Side-chain changes in a nanobody against an archaeal protein

The target was metallo-beta-lactamase domain-containing protein 1, from Archaea: MVTSVRVIFEGWLHRKDDVLLEAHSTSTLVVTEGHKVLVDTSTKEQRAPLLQGLNAAGLRPEDIDILINTHLHRDHTGNNDLFTSALKMARSEERPDASFMCITEDAEVLPGINLMHTPGHSRGSMSVVVETDDRRYVIAGDAIPTRDNLEKWRPPMINYDRSVALDSMRRIAEIADVIVPGHGNAFEPDPSSWKKR

The starting nanobody, numbered sequentially along the chain, was: QVQLVESGGGLVQAGDSLRLSCAASGLVRGISVMGWFRQAPGREREFVASIFYNGVTNYGTDSVKGRFAISRDNAKNTMYLQMNSLKPEDTAVYYCAAIAWDTGGRGGAYWGQGTQVTVSS

Here is the predicted structure of the unmutated complex.
């Protein structure tokens, strides 16, 4: 089974003096057994770069079978409307509109692709766990917004419960060989940066 | 190609039950998740229920939960929606959907043509 994980649009955050000025989520493509799964769609402002990234992978929006939103904040859902052929998924705690297939429990969506509840940033935040032949990827959304959150052991700035958010970060770090953060490119976690706490 | 065929719709009275079936046919190699959506006249299509290959189920609204039960028979590539205590607001076209792949390895999202359920008061 050939399964691949590819960041097709690298998101980013811009802060000044601890004030969030811009946020644009990463969008990640997972291909397995001929299925095309997209995780998060960034902001409407990043539509053109998102489409360019998809095209560089040889795909058009209608080729996407499944669209997974890690949560429903605007910077992760801004281009959902492009993916009219996809079954859309989000957790019920996010109160998605009726076009979404609601997820209420952890689930295996396709062989080797699992949805894991990772609350804290929002109540319905979930992560996509992808088994490949050699590596386990976790597409974390804003359970791990940036590399710094893990390296400095700091929860997402926006959270409803700091301790719940940190627990979700730990659970992700314990299983992941590679993390795709909510904003930024994929990275390999260093155990020495997070295990000390 | 994979084809989805719904059956079991019809006209019933409030309080009645119906059982919908969705069968996948053609050159099916595998089916990951199957689900039901419904669309009433003048409204957007809405999620009703889904069931994954491993048996995990999901339901759309609280008004459906507890009245409807989804199940699947993996050997027959068929899923069922048992609808109990039907109400006039359940009137809609019910669509089957599936994530599946064929014997050639091509995967996709597939939709049936829909089956009408009409609940009179």
């Amino acid at each position: 089974m050939v399964t691949s994980v590819r960041v097709i649009f690298e998101g980013w955050l811009h802060r000044k003096d601890d004030v969030l000025l811009e946020a644009h989520s990463t969008s990640t493509l997972v291909v397995t057994e001929g299925h095309k799964v997209l995780v998060d769609t960034s902001t409407k402002e990043q539509r053109a770069p998102l489409l360019q990234g998809l095209n560089a992978a040889g795909l058009r929006p209608e080729d996407i079978d499944i669209l997974i939103n890690t949560h429903l904040h605007r910077d992760h859902t801004g281009n959902n409307d492009l993916f009219t052929s996809a079954l859309k998924m989000a957790r019920s705690e996010e109160r998605p509109d009726a076009s979404f297939m609601c997820i209420t429990e952890d689930a295996e969506v396709l062989p080797g692709i699992n949805l894991m509840h990772t609350p804290g940033h929002s109540r319905g935040s979930m992560s996509v766990v992808v088994e490949t032949d050699d590596r386990r990827y976790v597409i974390a959304g804003d359970a791990i917004p940036t590399r710094d959150n893990l390296e400095k052991w700091r929860p997402p700035m926006i959270n409803y419960d700091r301790s719940v958010a940190l627990d979700s970060m730990r659970r992700i770090a314990e299983i992941a060989d590679v993390i795709v953060p909510g904003h930024g490119n994929a990275f390999e976690p260093d155990p020495s940066s997070w295990k000390k706490r | 190609q994979v084809q989805l065929v719904e059956s079991g719709g019809g006209l019933v009275q409030a309080g009645d039950s119906l059982r919908l079936s969705c069968a996948a046919s053609g050159l099916v190699r595998g089916i990951s998740v199957m689900g039901w959506f419904r669309q009433a006249p003048g409204r957007e299509r809405e999620f009703v229920a889904s069931i994954f290959y491993n048996g995990v189920t999901n339901y759309g609204t609280d008004s459906v939960k507890g009245r409807f039960a989804i199940s699947r028979d993996n050997a027959k590539n068929t899923m069922y929606l048992q609808m109990n205590s039907l109400k006039p607001e359940d009137t809609a076209v019910y669509y089957c959907a599936a994530i599946a792949w064929d014997t050639g390895g091509r995967g996709g999202a597939y939709w049936g043509q829909g089956t009408q359920v009409t609940v009179s008061s």

Every structure here, and every gain, loss or tie, was computed rather than measured.

The first mutant changed N to Q at position 58 in CDR2 and G to F at 108 in CDR3. N58 had touched target C102 and hydrogen-bonded to T104, while G108 grazed target H35 and D65. Predicted affinity fell, and the starting design remained the running best. Q58 kept the hydrogen bonds and F108 only brushed D65, so the contacts did not explain the drop.

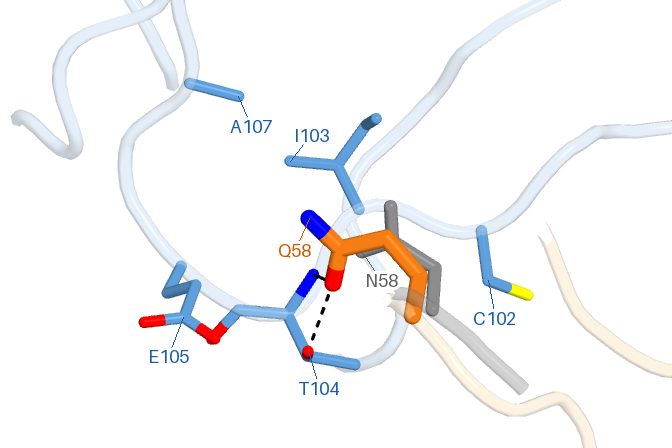
N to Q at 58 near target C102, I103 and T104, with the old side chain gray, the new orange and the target's residues blue. Each close-up shows one of several predicted models, with close polar atoms joined by dashes; the text follows the consensus of the predictions, so the two can differ.

Next came I to R at 99 and A to T at 100, both in CDR3. I99 had rested against target I66, L87 and L110; A100 grazed H35. The pair was predicted to be very harmful. No reliable binding pose emerged, perhaps because charged arginine suited that hydrophobic patch poorly.

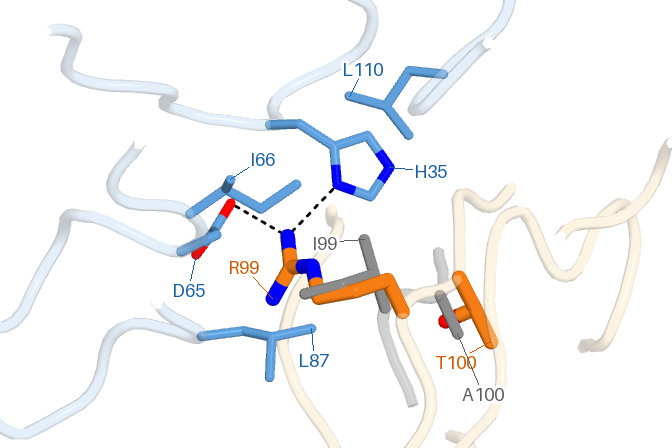
I to R at 99 and A to T at 100, with target H35, I66, L87 and L110.

The third mutant combined F to T at 52 in CDR2 with A to Y at 100, beside target H35. F52 had covered target I103 and A107 through V109. This was predicted to weaken binding. The Y100 backbone bonded to H35, but T52 made no lasting contact, suggesting threonine was too small to replace the ring.

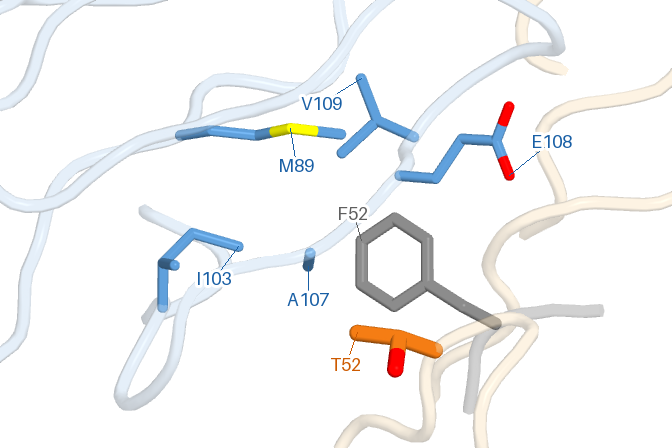
F to T at 52, with target I103, A107 and V109.

Two CDR3 glycines that skimmed target H35 and D65 were then changed, G to N at 107 and G to D at 108. Predicted affinity dropped. N107 bonded to the target's E33 backbone, but D108 sat near D65, and repulsion between the acids may have outweighed that bond.

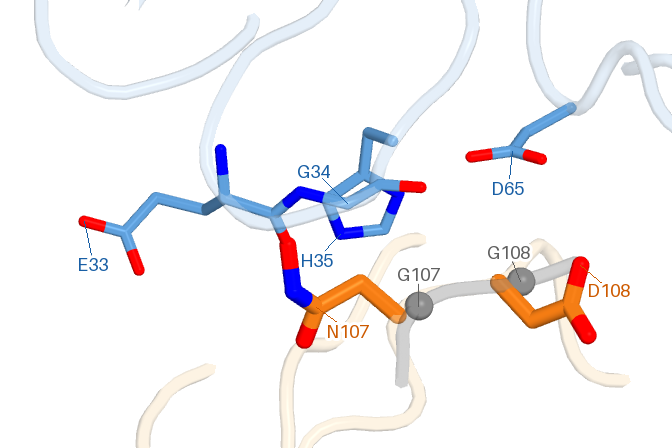
G to N at 107 and G to D at 108, with target E33, H35 and D65.

S to I at 32 in CDR1 came with Y to F at 59 in CDR2. S32 had bonded to the target's V109 backbone, and Y59 hardly reached C102. The changes were predicted to be harmless but were not kept. I32 traded the bond for packing on V109, and new CDR3 bonds to the target's E33 and G34 backbones possibly compensated.

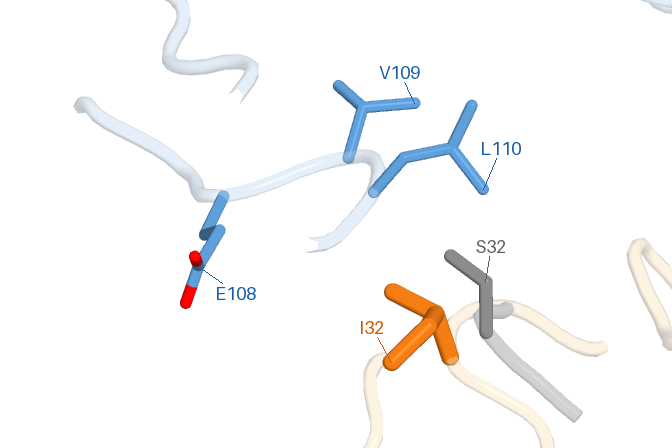
S to I at 32, with target E108, V109 and L110.

F to L at 52 and N to K at 58 replaced the ring over target I103 and the amide bonded to T104. Predicted affinity fell steeply. Both new side chains only brushed the target, so lost packing and lost hydrogen bonds probably added up.

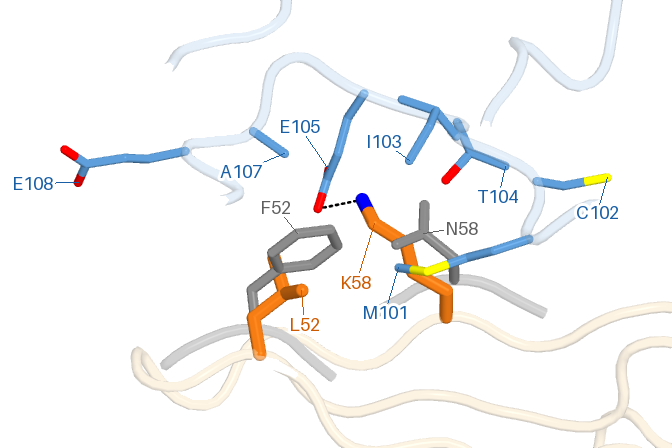
N to K at 58 and F to L at 52, with target C102, T104 and A107.

The seventh mutant carried V to L at 33, F to N at 52, V to N at 56 and T to R at 103. V33 had touched target M101, F52 the patch around I103, and V56 target E105; T103 had no steady partner. The set was predicted to be harmful. L33 still met M101 and N52 bonded to the target's E108 backbone, while N56 and R103 held nothing. Polar groups seemed a poor substitute for nonpolar packing.

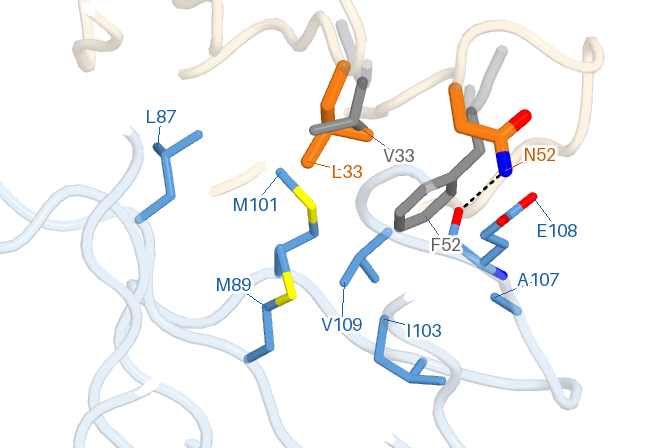
F to N at 52 and V to L at 33, with target M101, I103 and E108.

F to L at 52 was then paired with G to Y at 108, altering the ring on target I103 and the glycine near D65. Binding was predicted to weaken greatly. With no dependable pose the cause stayed unclear, though both leucine mutants had now fared badly.

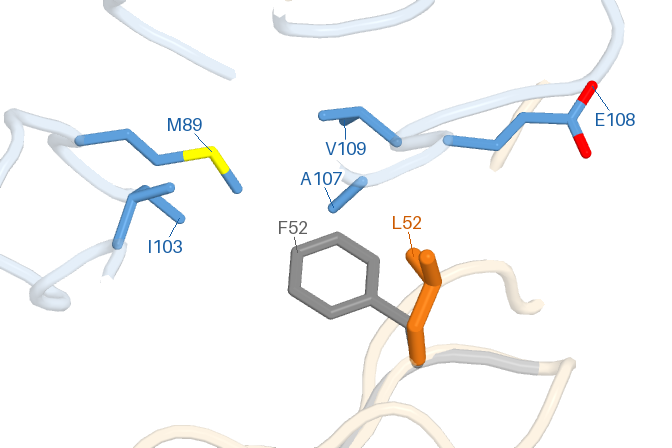
F to L at 52, overlaid on the earlier pose, with target I103, A107 and V109.

Y to W at 53 and N to T at 54 changed two CDR2 residues that lacked steady contacts. Predicted affinity rose, and this became the running best. W53 lay against target E108 and P111 and bonded to the E108 backbone, while T54 merely grazed E108. The larger ring plausibly extended the interface, though neither change was tested alone.

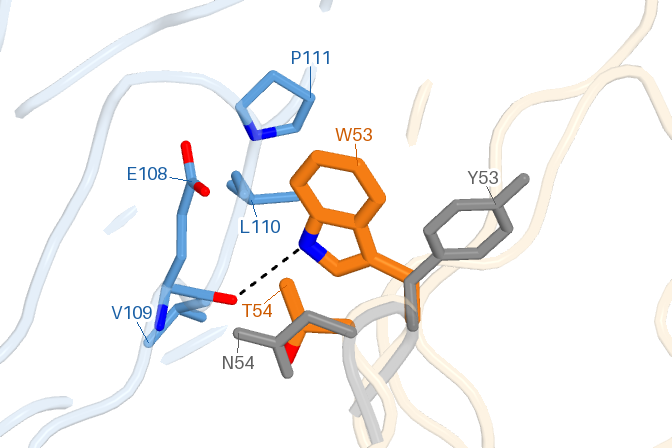
Y to W at 53 and N to T at 54, with target E108 and P111.

On that background came T to K at 54 and W to T at 101 in CDR3. T54 had skimmed target E108, while W101 touched E33, H35, L110 and P111. The pair was predicted to be helpful and was carried forward. K54 formed a salt bridge with E108, and T101 kept only a hydrogen bond to H35. The charge pair may have more than repaid the lost packing.

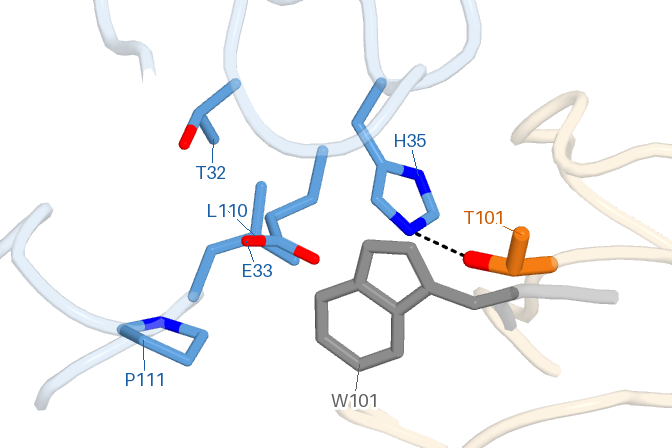
W to T at 101, with target E33, H35, L110 and P111.

The next changes were S to T at 50, A to L at 100, T to I at 101 and G to A at 105. S50 had touched target M101 and T101 had bonded to H35; A100 and G105 made only glancing contacts. Predicted affinity fell far below the running best. T50 stayed on M101, the L100 backbone bonded to H35, I101 met target P111 and A105 held nothing. Binder D102 approached target E33, so a shifted loop may have brought repulsion.

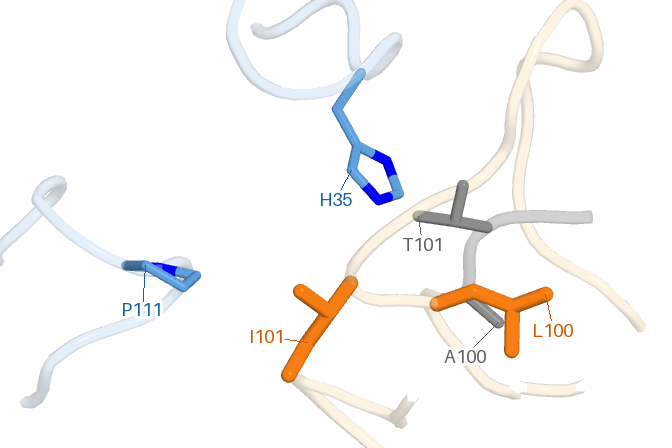
T to I at 101 and A to L at 100 near target H35 and P111, with the old binder overlaid on the new pose.

Another mutant joined I to P at 31, T to W at 101, R to T at 106 and A to L at 109. I31 had no steady partner, T101 bonded to target H35, R106 grazed G34 and A109 touched D65. These were predicted to strengthen binding, giving a new running best. W101 regained its broad packing and L109 settled on target A86 and L87, while P31 and T106 added no contacts. Extra hydrophobic burial was the likely benefit.

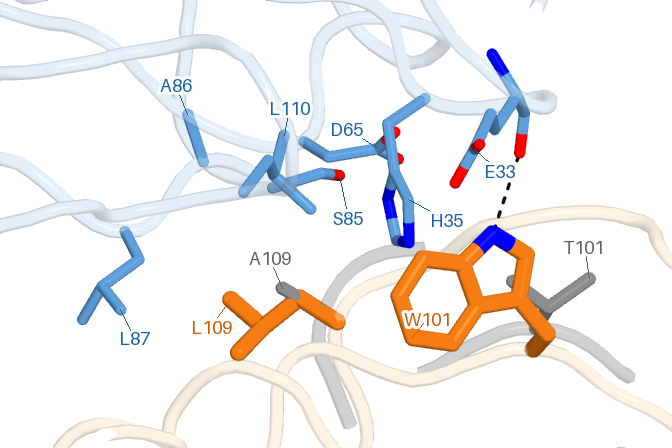
T to W at 101 and A to L at 109, with target E33, H35, A86 and L87.

W to S at 53 and L to Y at 109 followed. W53 had contacted target E108 and P111, and L109 target A86 and L87. Predicted affinity held about level, and the running best stayed. Y109 kept leucine's partners while S53 lost contact, suggesting that W53 was dispensable here or that tyrosine compensated.

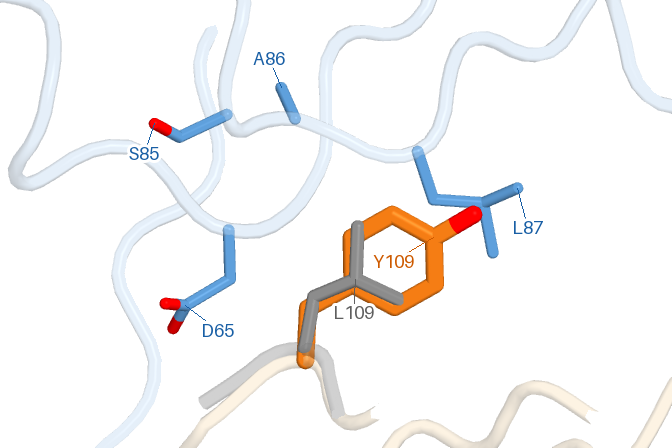
L to Y at 109, with target D65, A86 and L87.

F to H at 52 accompanied A to R at 100. F52 had been resting on target M101, I103, A107 and V109, and the A100 backbone bonded to H35. A large fall in predicted affinity resulted. H52 touched target E105 instead, R100 scarcely reached V109, and binder R29 lost its salt bridge to E33, hinting that the whole nanobody had shifted.

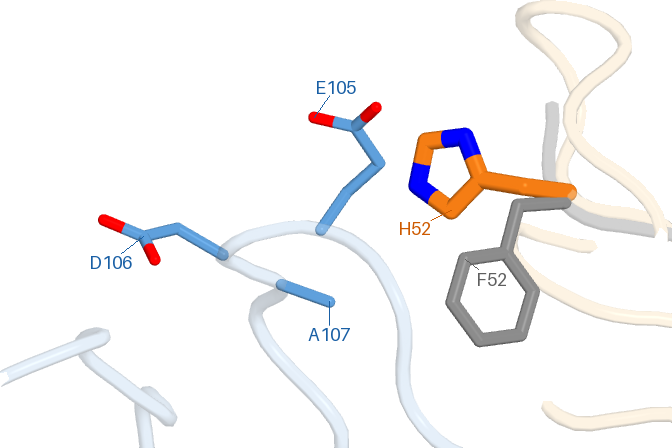
F to H at 52 near target E105, D106 and A107, with the old binder overlaid on the new pose.

Then came V to R at 56, Y to R at 59, I to L at 99 and G to D at 107. On the target, V56 had touched E105 and A107, Y59 grazed C102, I99 met H35, I66 and L87, and G107 shared a backbone bond with G34. The combination was predicted to be very harmful. R56 gained a salt bridge to E105 and R59 stayed peripheral, but L99 missed L87 and D107 lacked the G34 bond. Those losses may have dominated.

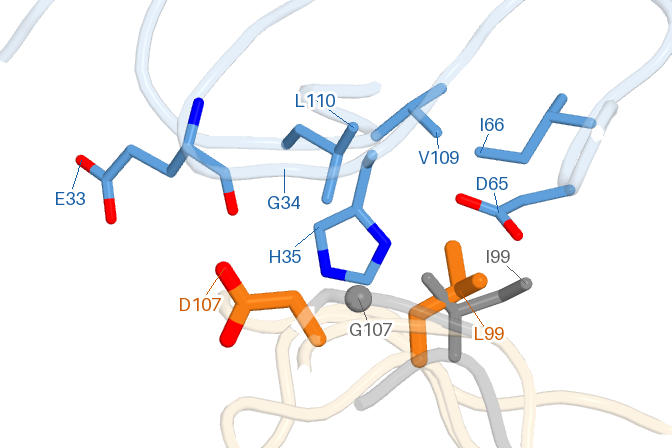
I to L at 99 and G to D at 107, with target E33, G34, H35 and I66.

A further mutant changed R to W at 29, S to W at 50, V to W at 56 and W to Y at 101. On the target, R29 had paired with E33, S50 touched M101, V56 met E105 and A107, and W101 spanned E33, H35, L110 and P111. Binding was predicted to weaken sharply. W50 added target L87, but W29 lost the salt bridge, W56 kept only A107, and Y101 missed L110 and P111. The added bulk perhaps prevented a close fit.

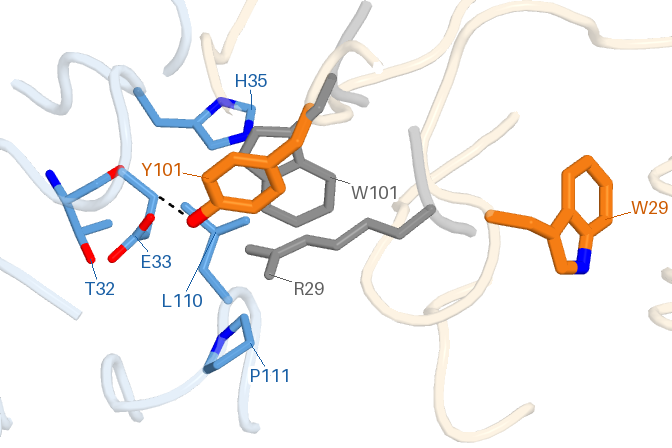
W to Y at 101 and R to W at 29, with target E33, H35, L110 and P111.

The overall best was the twelfth mutant, whose predicted affinity stood far above the start. It differed from the start by P31, W53, K54, T106 and L109: QVQLVESGGGLVQAGDSLRLSCAASGLVRGPSVMGWFRQAPGREREFVASIFWKGVTNYGTDSVKGRFAISRDNAKNTMYLQMNSLKPEDTAVYYCAAIAWDTGGTGGLYWGQGTQVTVSS

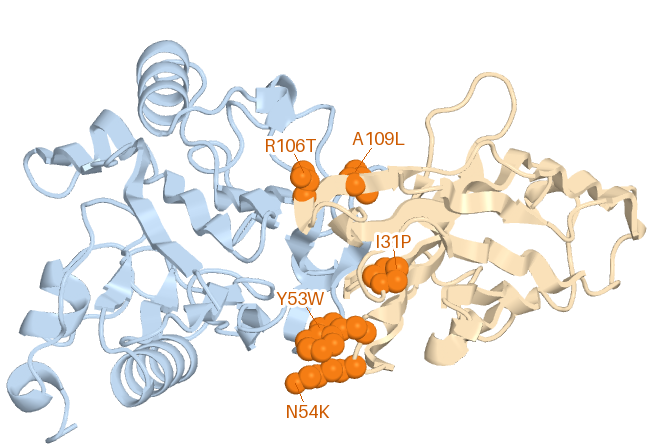
The final complex, target pale blue and binder pale orange, with side chains that differ from the start as orange spheres.

The predictions favored a hydrophobic center with polar contacts around it, although changes always came in groups, so individual roles remained inferences. They preferred phenylalanine at binder position 52, over target M101, I103, A107 and V109, and isoleucine at 99, against I66 and L87. Every mutant replacing either lost predicted affinity. Framework F37 and F47, never changed, packed against target L87 and F100 through C102, respectively.

Around this center, the models favored positive side chains at 29 and 54 facing target E33 and E108, asparagine at 58 bonding to T104, and leucine or possibly tyrosine at 109 covering A86 and L87. Tryptophans at 53 and 101 added packing but did not appear essential. The predictions argued against acids at 107 or 108, near target E33 and D65, and against larger residues at 50 or 100. An added hydrogen bond or salt bridge seldom made up for lost packing.